The target is an HPF/RaiA family ribosome-associated protein from Deefgea, with the sequence: MRPLILTHKLSIDDTMHSYILHRLRLALDRTLSRIGAITVRLSDENGPKGGDDKSVQVKLILPGHESVIVHERGSDLRAVVDKAIHRAAQTLQRLNAKRQKITRSVASRKLLATEMQYAEEANHMLATPA

The starting design is a 74-residue minibinder: DDYYYSFHFEPPKQKRPDGDEVLVLIVDKNDKPLGWQWMPIKHARALSSDDYEFVKERTDKNGNRVWVFRYKVQ

This is the structural model for those sequences.
């Protein structure tokens, strides 16, 4: 799978390209089969005084599930990239662990009698109150 | 070969001379522009894969030859 890298008001060189790809592979290697697409958006919003003007969004598109979207800002592009990728990987790991608990709960007929409405919690994540 | 490109959010404002490069436009599933990048024709041909679908060739307002690809979700 090939990540899509998008830039706005900045350019990245080949070193930064390779860095982003390498960090994505390291962070997501064991979960790549669950990811349908990856987009990374990098922006440089030049404020009058600078500061936290680098913006990175990492989006993991998960077929059949809500996407993971992480947004980070900061002054150092590489640091912002690192944090965004790390948080995206952590978020995906938490979703995978929750899904495993749901599967075990549904599969065990003797253990289902004592568990609460975990399926309702999963539905609550997909549907905010209308 | 794995060729890796970033794509600029804004389209180019000028024409490049005809040569071994083509302007690639990536669109989403609704054909909305995502990004633009110049690349060698041999690399643009390699974009057609499980991740990108060639849609068409067109000419932009500056006269550049544009290859349009749709970014696919696996």
């Amino acid at each position: 799978m090939r990540p899509l890298i998008l830039t706005h008001k900045l350019s990245i060189d080949d070193t930064m390209h390779s860095y982003i790809l390498h960090r994505l592979r390291l962070a997501l290697d064991r979960t790549l089969s669950r990811i349908g697409a990856i987009t990374v958006r990098l922006s440089d919003e030049n404020g009058p005084k600078g500061g936290d003007d680098k913006s990175v969004q990492v989006k993991l598109i998960l077929p059949g599930h809500e996407s993971v979207i992480v947004h980070e800002r900061g002054s150092d592009l590489r640091a912002v990239v690192d944090k965004a990728i790390h948080r995206a990987a952590q978020t995906l790991q938490r979703l995978n662990a929750k899904r495993q608990k749901i599967t075990r709960s549904v599969a065990s007929r003797k253990l289902l009698a004592t568990e609460m409405q975990y399926a309702e919690e999963a539905n609550h994540m997909l549907a905010t109150p209308a | 070969d794995d060729y890796y490109y970033s794509f600029h959010f804004e389209p180019p404002k000028q024409k490049r001379p005809d040569g071994d490069e083509v302007l690639v436009l990536i669109v989403d599933k609704n054909d909305k522009p995502l990004g633009w990048q110049w690349m060698p024709i041999k690399h643009a041909r390699a974009l057609s894969s499980d991740d990108y679908e060639f849609v068409k060739e067109r000419t932009d307002k500056n006269g550049n030859r544009v290859w349009v690809f749709r970014y696919k979700v696996q």

The site spans the target's N-terminus and first strand (Met1 to His8), a helix bearing His17 and Leu21, and strand residues including Gly36 to Thr39 and Ile61. A binder loop pairs with the first strand through the backbones of binder Phe7 and Phe9, while binder Phe7, Ile26, Leu34 and Tyr71 gather around target Leu4. All structures and outcomes here come from computation, not measurement. Each design is compared with its parent, the best design so far, and every mutation is in the binder.

Mutating tyrosine 71 to proline is predicted to be deleterious. The tyrosine rests against target Leu4, Ala37 and Thr39 and hydrogen-bonds to the backbone of target Ile38, whereas the variant has no reliable placement. Proline lacks both the aromatic ring and the hydroxyl, and may also distort the binder strand.

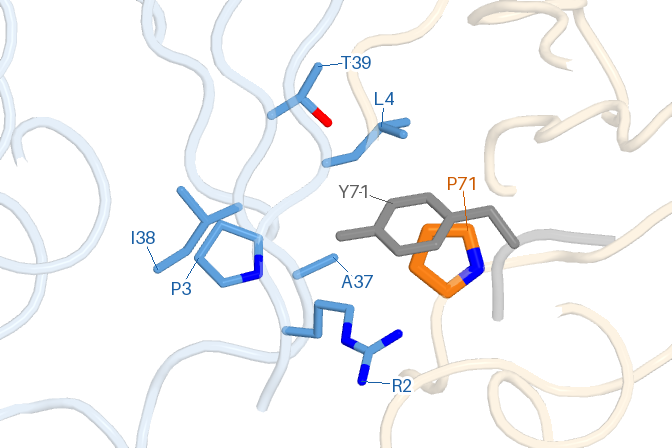
Tyrosine 71 (gray) to proline (orange), with target residues including Leu4, Ala37, Ile38 and Thr39 in blue. Dashes in these pictures mark polar contacts in a single prediction; the text counts only contacts that most of the models share.

The next design combines isoleucine 26 to phenylalanine with glutamine 74 to methionine, and comes out behind in the prediction. In the parent, Ile26 touches target Leu4 and Gln74 pairs backbones with target Gly36. Methionine could keep a backbone bond, so crowding by phenylalanine is plausible, but the variant's position is too uncertain to tell.

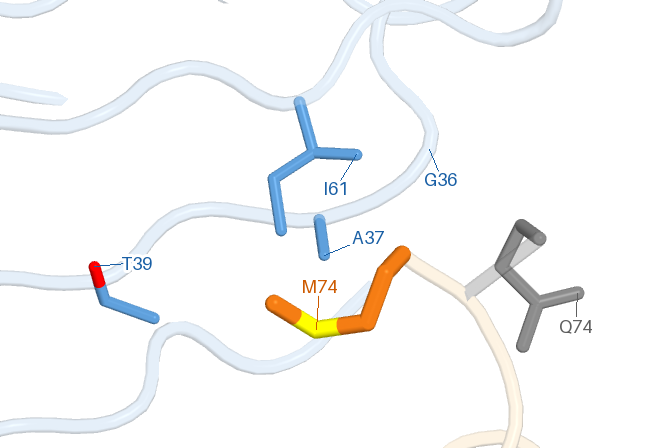
Glutamine 74 to methionine, overlaid on the parent's pose near target Gly36 and Ile61.

Phenylalanine 7 to glutamine, together with tyrosine 71 to phenylalanine, is expected to hurt. The first mutation puts a polar amide where a ring meets target Leu4, and the second removes the hydroxyl suited to bonding with target Ile38. Either could explain why no dependable complex emerges.

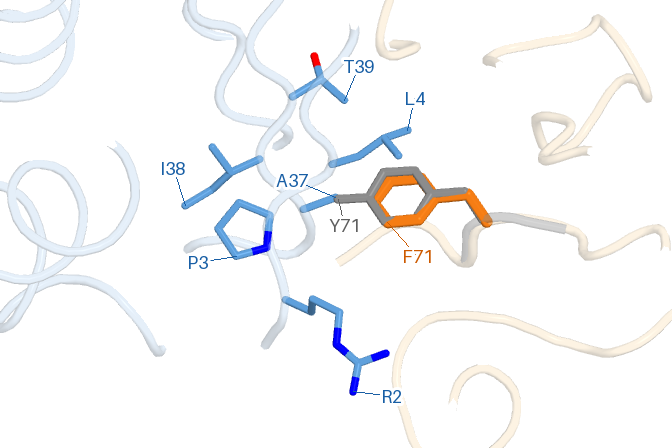
Tyrosine 71 to phenylalanine, overlaid on the parent's pose near target Leu4 and Ile38.

Serine 6 to arginine with tyrosine 52 to phenylalanine gives a predicted loss. The parent's small Ser6 lies against target Ile5 and Ile12, while its Tyr52 only grazes target Arg2, Pro3 and Leu4. The variant is not placed with confidence, and this pair alone cannot show which mutation is responsible.

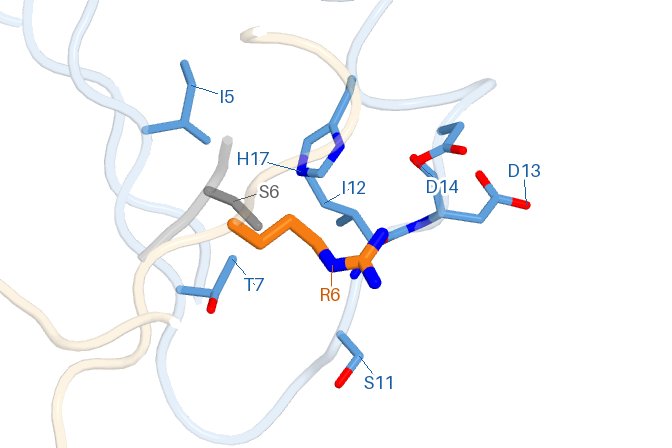
Serine 6 to arginine, overlaid on the parent's pose near target Ile5, Ile12 and His17.

A design carrying serine 6 to leucine and glutamate 10 to leucine falls behind in the prediction. Binder Glu10 has only marginal contact with target His8. Leucine at position 6 would match the greasy target Ile5 and Ile12 but may be too bulky, an idea the uncertain model cannot confirm.

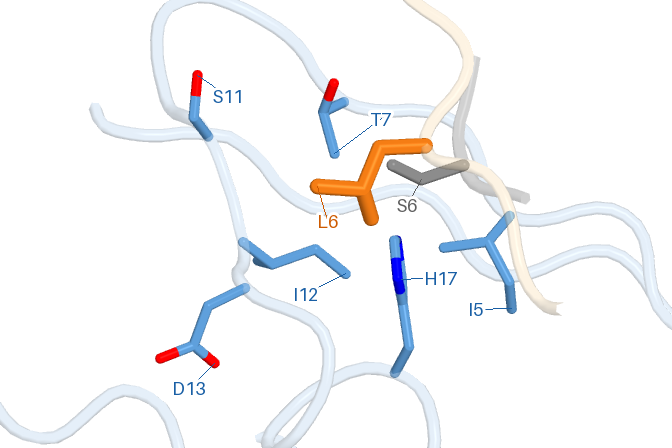
Serine 6 to leucine, overlaid on the parent's pose near target Ile5 and Ile12.

Tyrosine 4 to leucine with tyrosine 52 to phenylalanine yields a large predicted gain. In the binder loop, the new leucine keeps contact with target His17 and gives up target Leu21. On the binder's third strand, Phe52 now sits against target Arg2 and Leu4, which the tyrosine only brushed. Losing the hydroxyl may let the ring settle into this nonpolar cluster, although neither mutation is tested alone. Both are carried forward in the new parent.

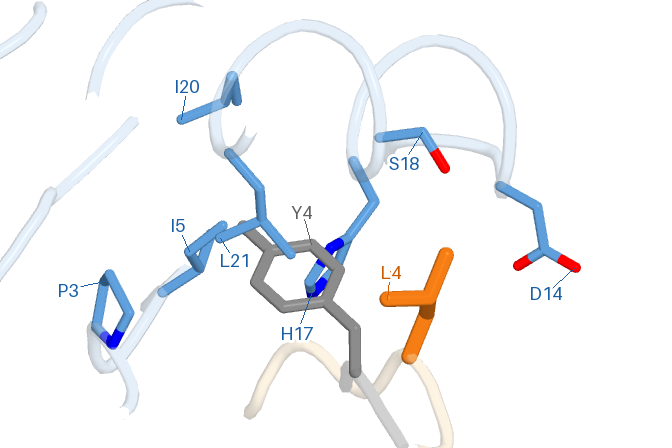
Tyrosine 4 to leucine, beside target Asp14, His17 and Leu21.

On this parent, serine 6 to arginine alone is predicted to be strongly deleterious. Serine's fit against target Ile5 and Ile12 gives way to a poorly defined complex. Together with the earlier arginine and leucine designs, this suggests that the position has little room for a large side chain.

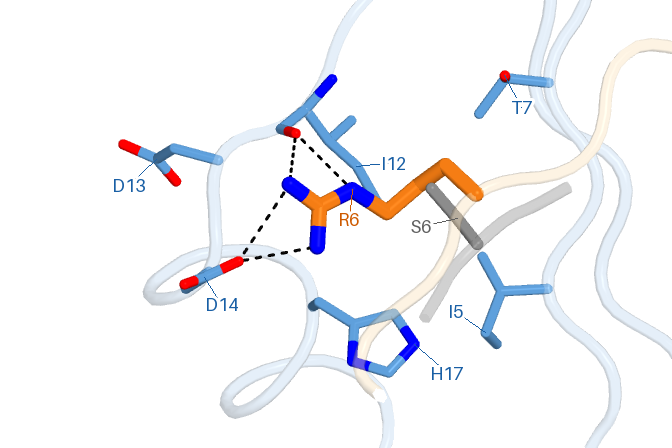
Serine 6 to arginine, beside target Ile5, Thr7 and Ile12.

Leucine 34 to tyrosine plus lysine 72 to leucine comes out far behind in the prediction. From the binder's second strand, Leu34 reaches target Leu4 and Leu6, while binder Lys72 merely skims target Gly36 and Ala37. A larger, more polar ring may disrupt the leucine packing, but the variant offers no trustworthy geometry to check.

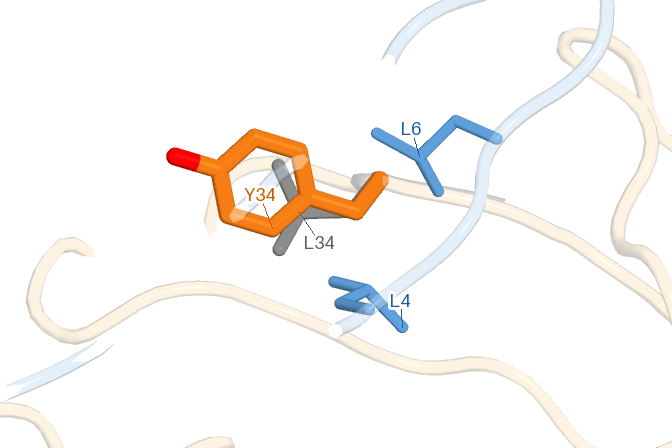
Leucine 34 to tyrosine, overlaid on the parent's pose near target Leu4 and Leu6.

Changing tyrosine 71 to lysine brings a large predicted loss. In this parent the tyrosine hydrogen-bonds to the backbones of target Arg2, Leu4 and Ile38 and lies against target Leu4, Ala37 and Thr39. The variant has no settled position, probably because a flexible, charged chain cannot supply that combination of flat surface and directed bonding.

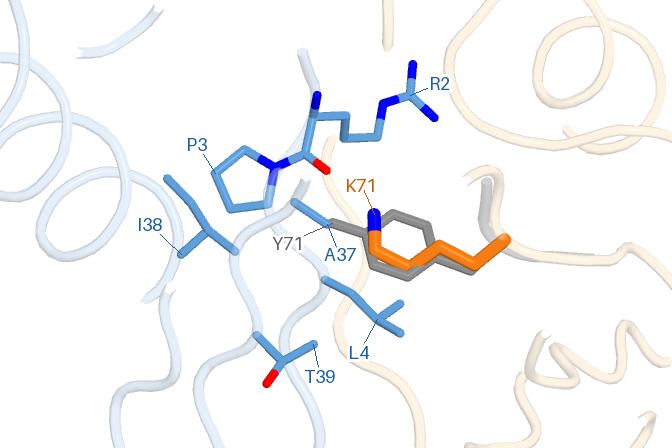
Tyrosine 71 to lysine, overlaid on the parent's pose near target Arg2, Leu4 and Ile38.

Leucine 4 to glutamate with histidine 8 to aspartate is expected to hurt badly. In the parent, binder Leu4 contacts target His17 and binder His8 hydrogen-bonds to target Thr7; the variant's contacts cannot be assigned. Two carboxylates may be costly to withdraw from water here, though their separate effects are unknown.

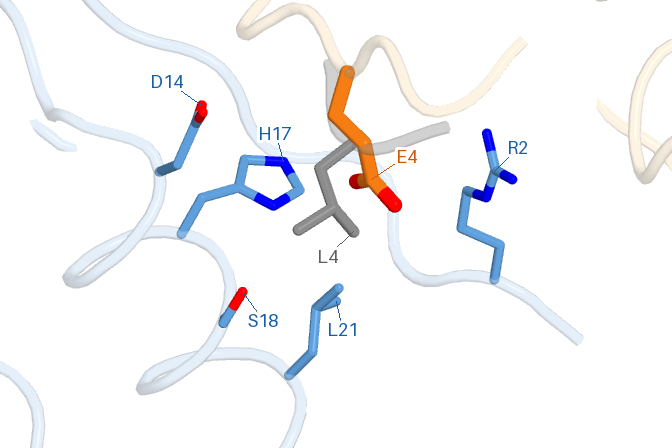
Leucine 4 to glutamate, beside target Asp14, His17 and Leu21.

Pairing isoleucine 26 to lysine with leucine 34 to valine is predicted to be highly deleterious. Both original side chains touch target Leu4, and the leucine also reaches target Leu6. Adding a charge to this cluster while shortening a neighbor plausibly undoes it, consistent with the lack of a convincing complex.

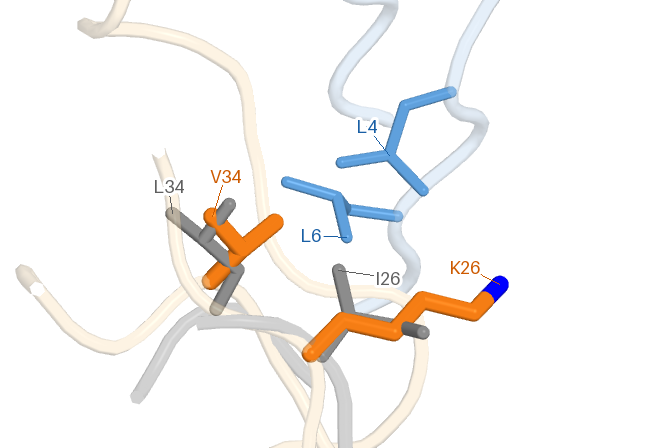
Isoleucine 26 to lysine and leucine 34 to valine, overlaid on the parent's pose near target Leu4 and Leu6.

Phenylalanine 9 to asparagine puts the design far behind in the prediction. The parent's ring lies against target His8 and Arg41, and its backbone bonds to that of target Thr7. Asparagine could in principle keep that bond, yet the variant cannot be placed reliably, suggesting that nonpolar side-chain surface matters too.

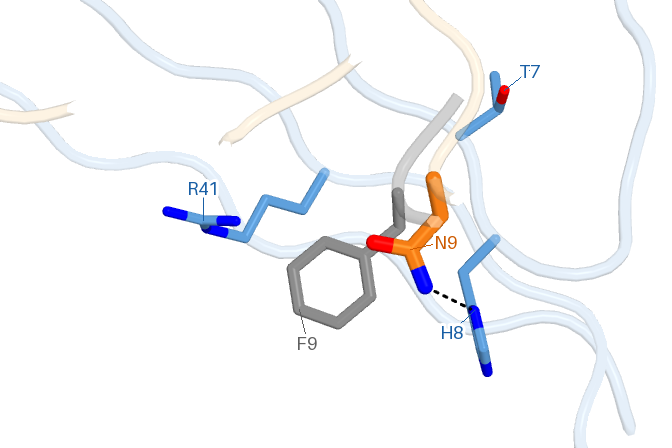
Phenylalanine 9 to asparagine, beside target Thr7, His8 and Arg41.

Leucine 4 to tyrosine with isoleucine 26 to leucine produces a predicted loss. The restored tyrosine touches target Arg2 and Leu21 as well as His17, and binder Leu26 still meets target Leu4. Elsewhere, however, binder Phe9 loses target Arg41, binder Leu34 loses target Leu4, and binder Asp51 loses target Met1. The added local contact appears to come with a poorer overall fit, which either mutation could cause.

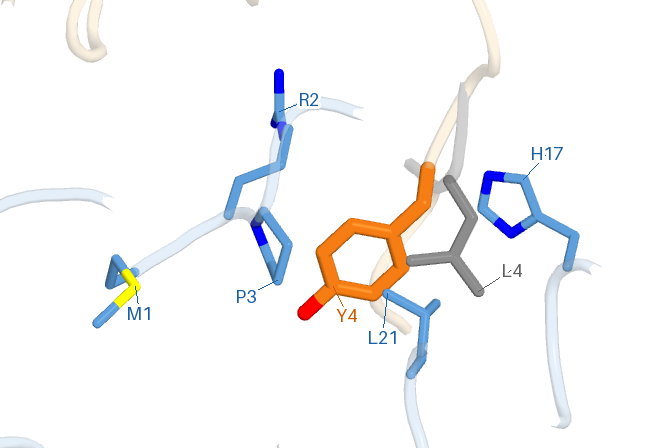
Leucine 4 to tyrosine near target Arg2, His17 and Leu21, with the parent overlaid on the new pose.

When leucine 4 to tyrosine accompanies tyrosine 71 to proline, the predicted loss is large. The parent's contacts with target His17 and the patch around target Leu4 and Ile38 can no longer be traced. Proline at position 71 is unfavorable by itself in the starting design, so it probably contributes here.

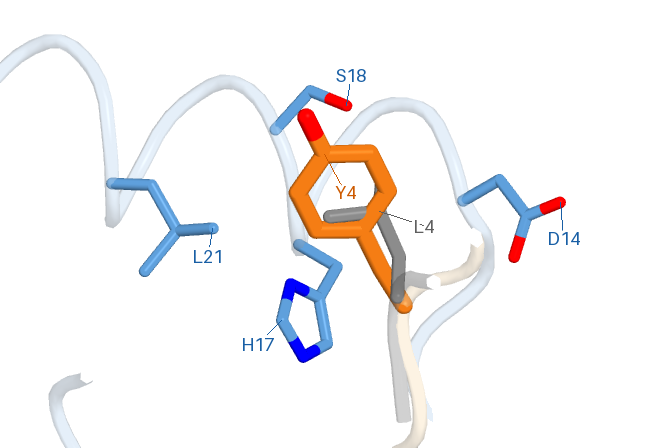
Leucine 4 to tyrosine, overlaid on the parent's pose near target His17 and Leu21.

Serine 6 to arginine combined with valine 73 to proline is expected to hurt severely. In the parent, Ser6 meets target Ile5 and Ile12, and Val73 covers target Gly36, Ala37 and Ile61. The variant's placement is unresolved, as with the arginine alone, so little can be inferred about the proline.

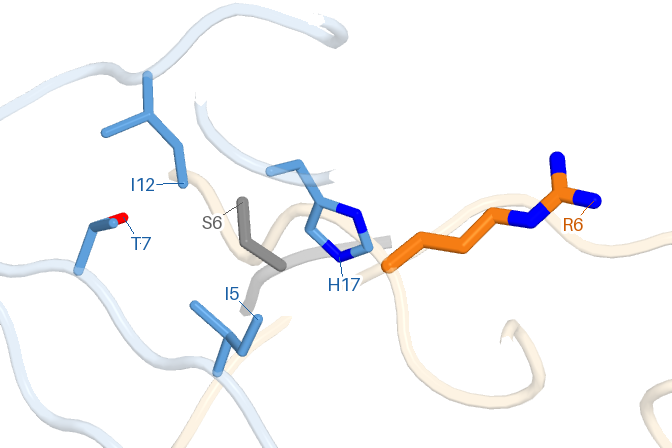
Serine 6 to arginine, beside target Ile5, Ile12 and His17.

Tyrosine 5 to isoleucine with phenylalanine 7 to aspartate comes out far behind in the prediction. The backbone of binder Tyr5 bonds to target His17, while binder Phe7 leans on target Leu4 and pairs backbones with target Ile5 and Thr7. No clear arrangement replaces these contacts. A charge beside target Leu4 is a likely cause, although the isoleucine may contribute.

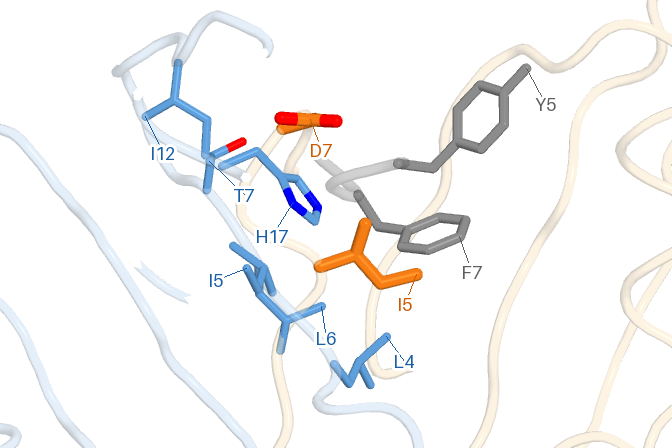
Tyrosine 5 to isoleucine and phenylalanine 7 to aspartate, overlaid on the parent's pose near target Leu4, Ile5, Thr7 and His17.

Histidine 8 to asparagine with valine 73 to isoleucine is predicted to be beneficial. The histidine's hydrogen bond to target Thr7 becomes a glancing contact, and the isoleucine keeps target Gly36 and Ile61 but not Ala37. These contacts do not explain the gain, and neither mutation can take sole credit. Both pass into the new parent.

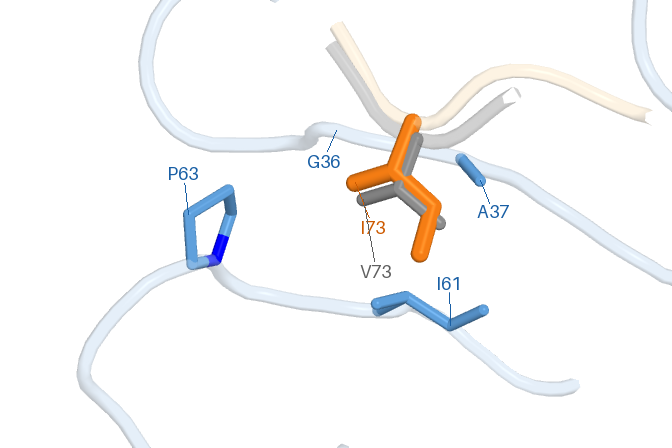
Valine 73 to isoleucine, beside target Gly36, Ala37, Ile61 and Pro63.

Phenylalanine 9 to leucine comes out ahead in the prediction. Leucine preserves the backbone bond to target Thr7 and the contacts with target His8 and Arg41, and adds target Leu6. Set against the asparagine result, this suggests that the position needs a hydrophobic side chain but not necessarily a ring. The mutation is kept.

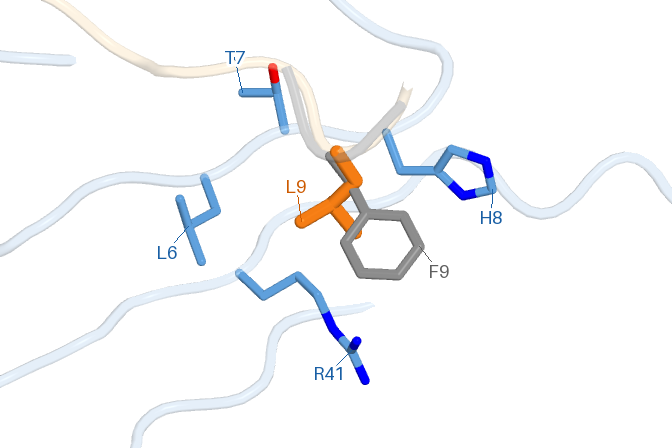
Phenylalanine 9 to leucine, beside target Leu6, Thr7, His8 and Arg41.

The best design overall carries Leu4, Asn8, Leu9, Phe52 and Ile73. It has a confidently modelled interface and comes out far ahead of the start in the prediction. Its sequence is: DDYLYSFNLEPPKQKRPDGDEVLVLIVDKNDKPLGWQWMPIKHARALSSDDFEFVKERTDKNGNRVWVFRYKIQ

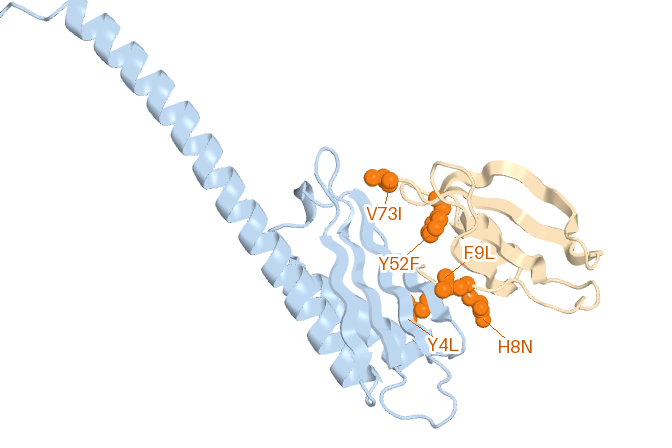
The final complex, with the target pale blue, the binder pale orange and the side chains that differ from the start as orange spheres.

The predictions favor a binder that surrounds target Leu4 with hydrophobic side chains, here Phe7, Ile26, Leu34, Phe52 and Tyr71. Tyrosine appears especially suited to position 71, where it also hydrogen-bonds to the target backbone. Along the target's first strand, they favor backbone pairing through binder positions 7 and 9, a small serine at 6 and leucine at 9. Binder Leu4 against the target helix and binder Ile73 near target Gly36 and Ile61 extend the interface, though these, like binder Phe52 and Asn8, are supported only by paired mutations. Binder Asp51 and Gln74 add hydrogen bonds to the backbones of target Arg2 and Gly36, respectively.

The clearest choices to avoid in the binder are arginine at 6, asparagine at 9, and proline or lysine at 71, each predicted to be deleterious on its own. More tentatively, the paired designs argue against charges at 4, 7, 8 and 26 and against aromatic bulk at 26 and 34.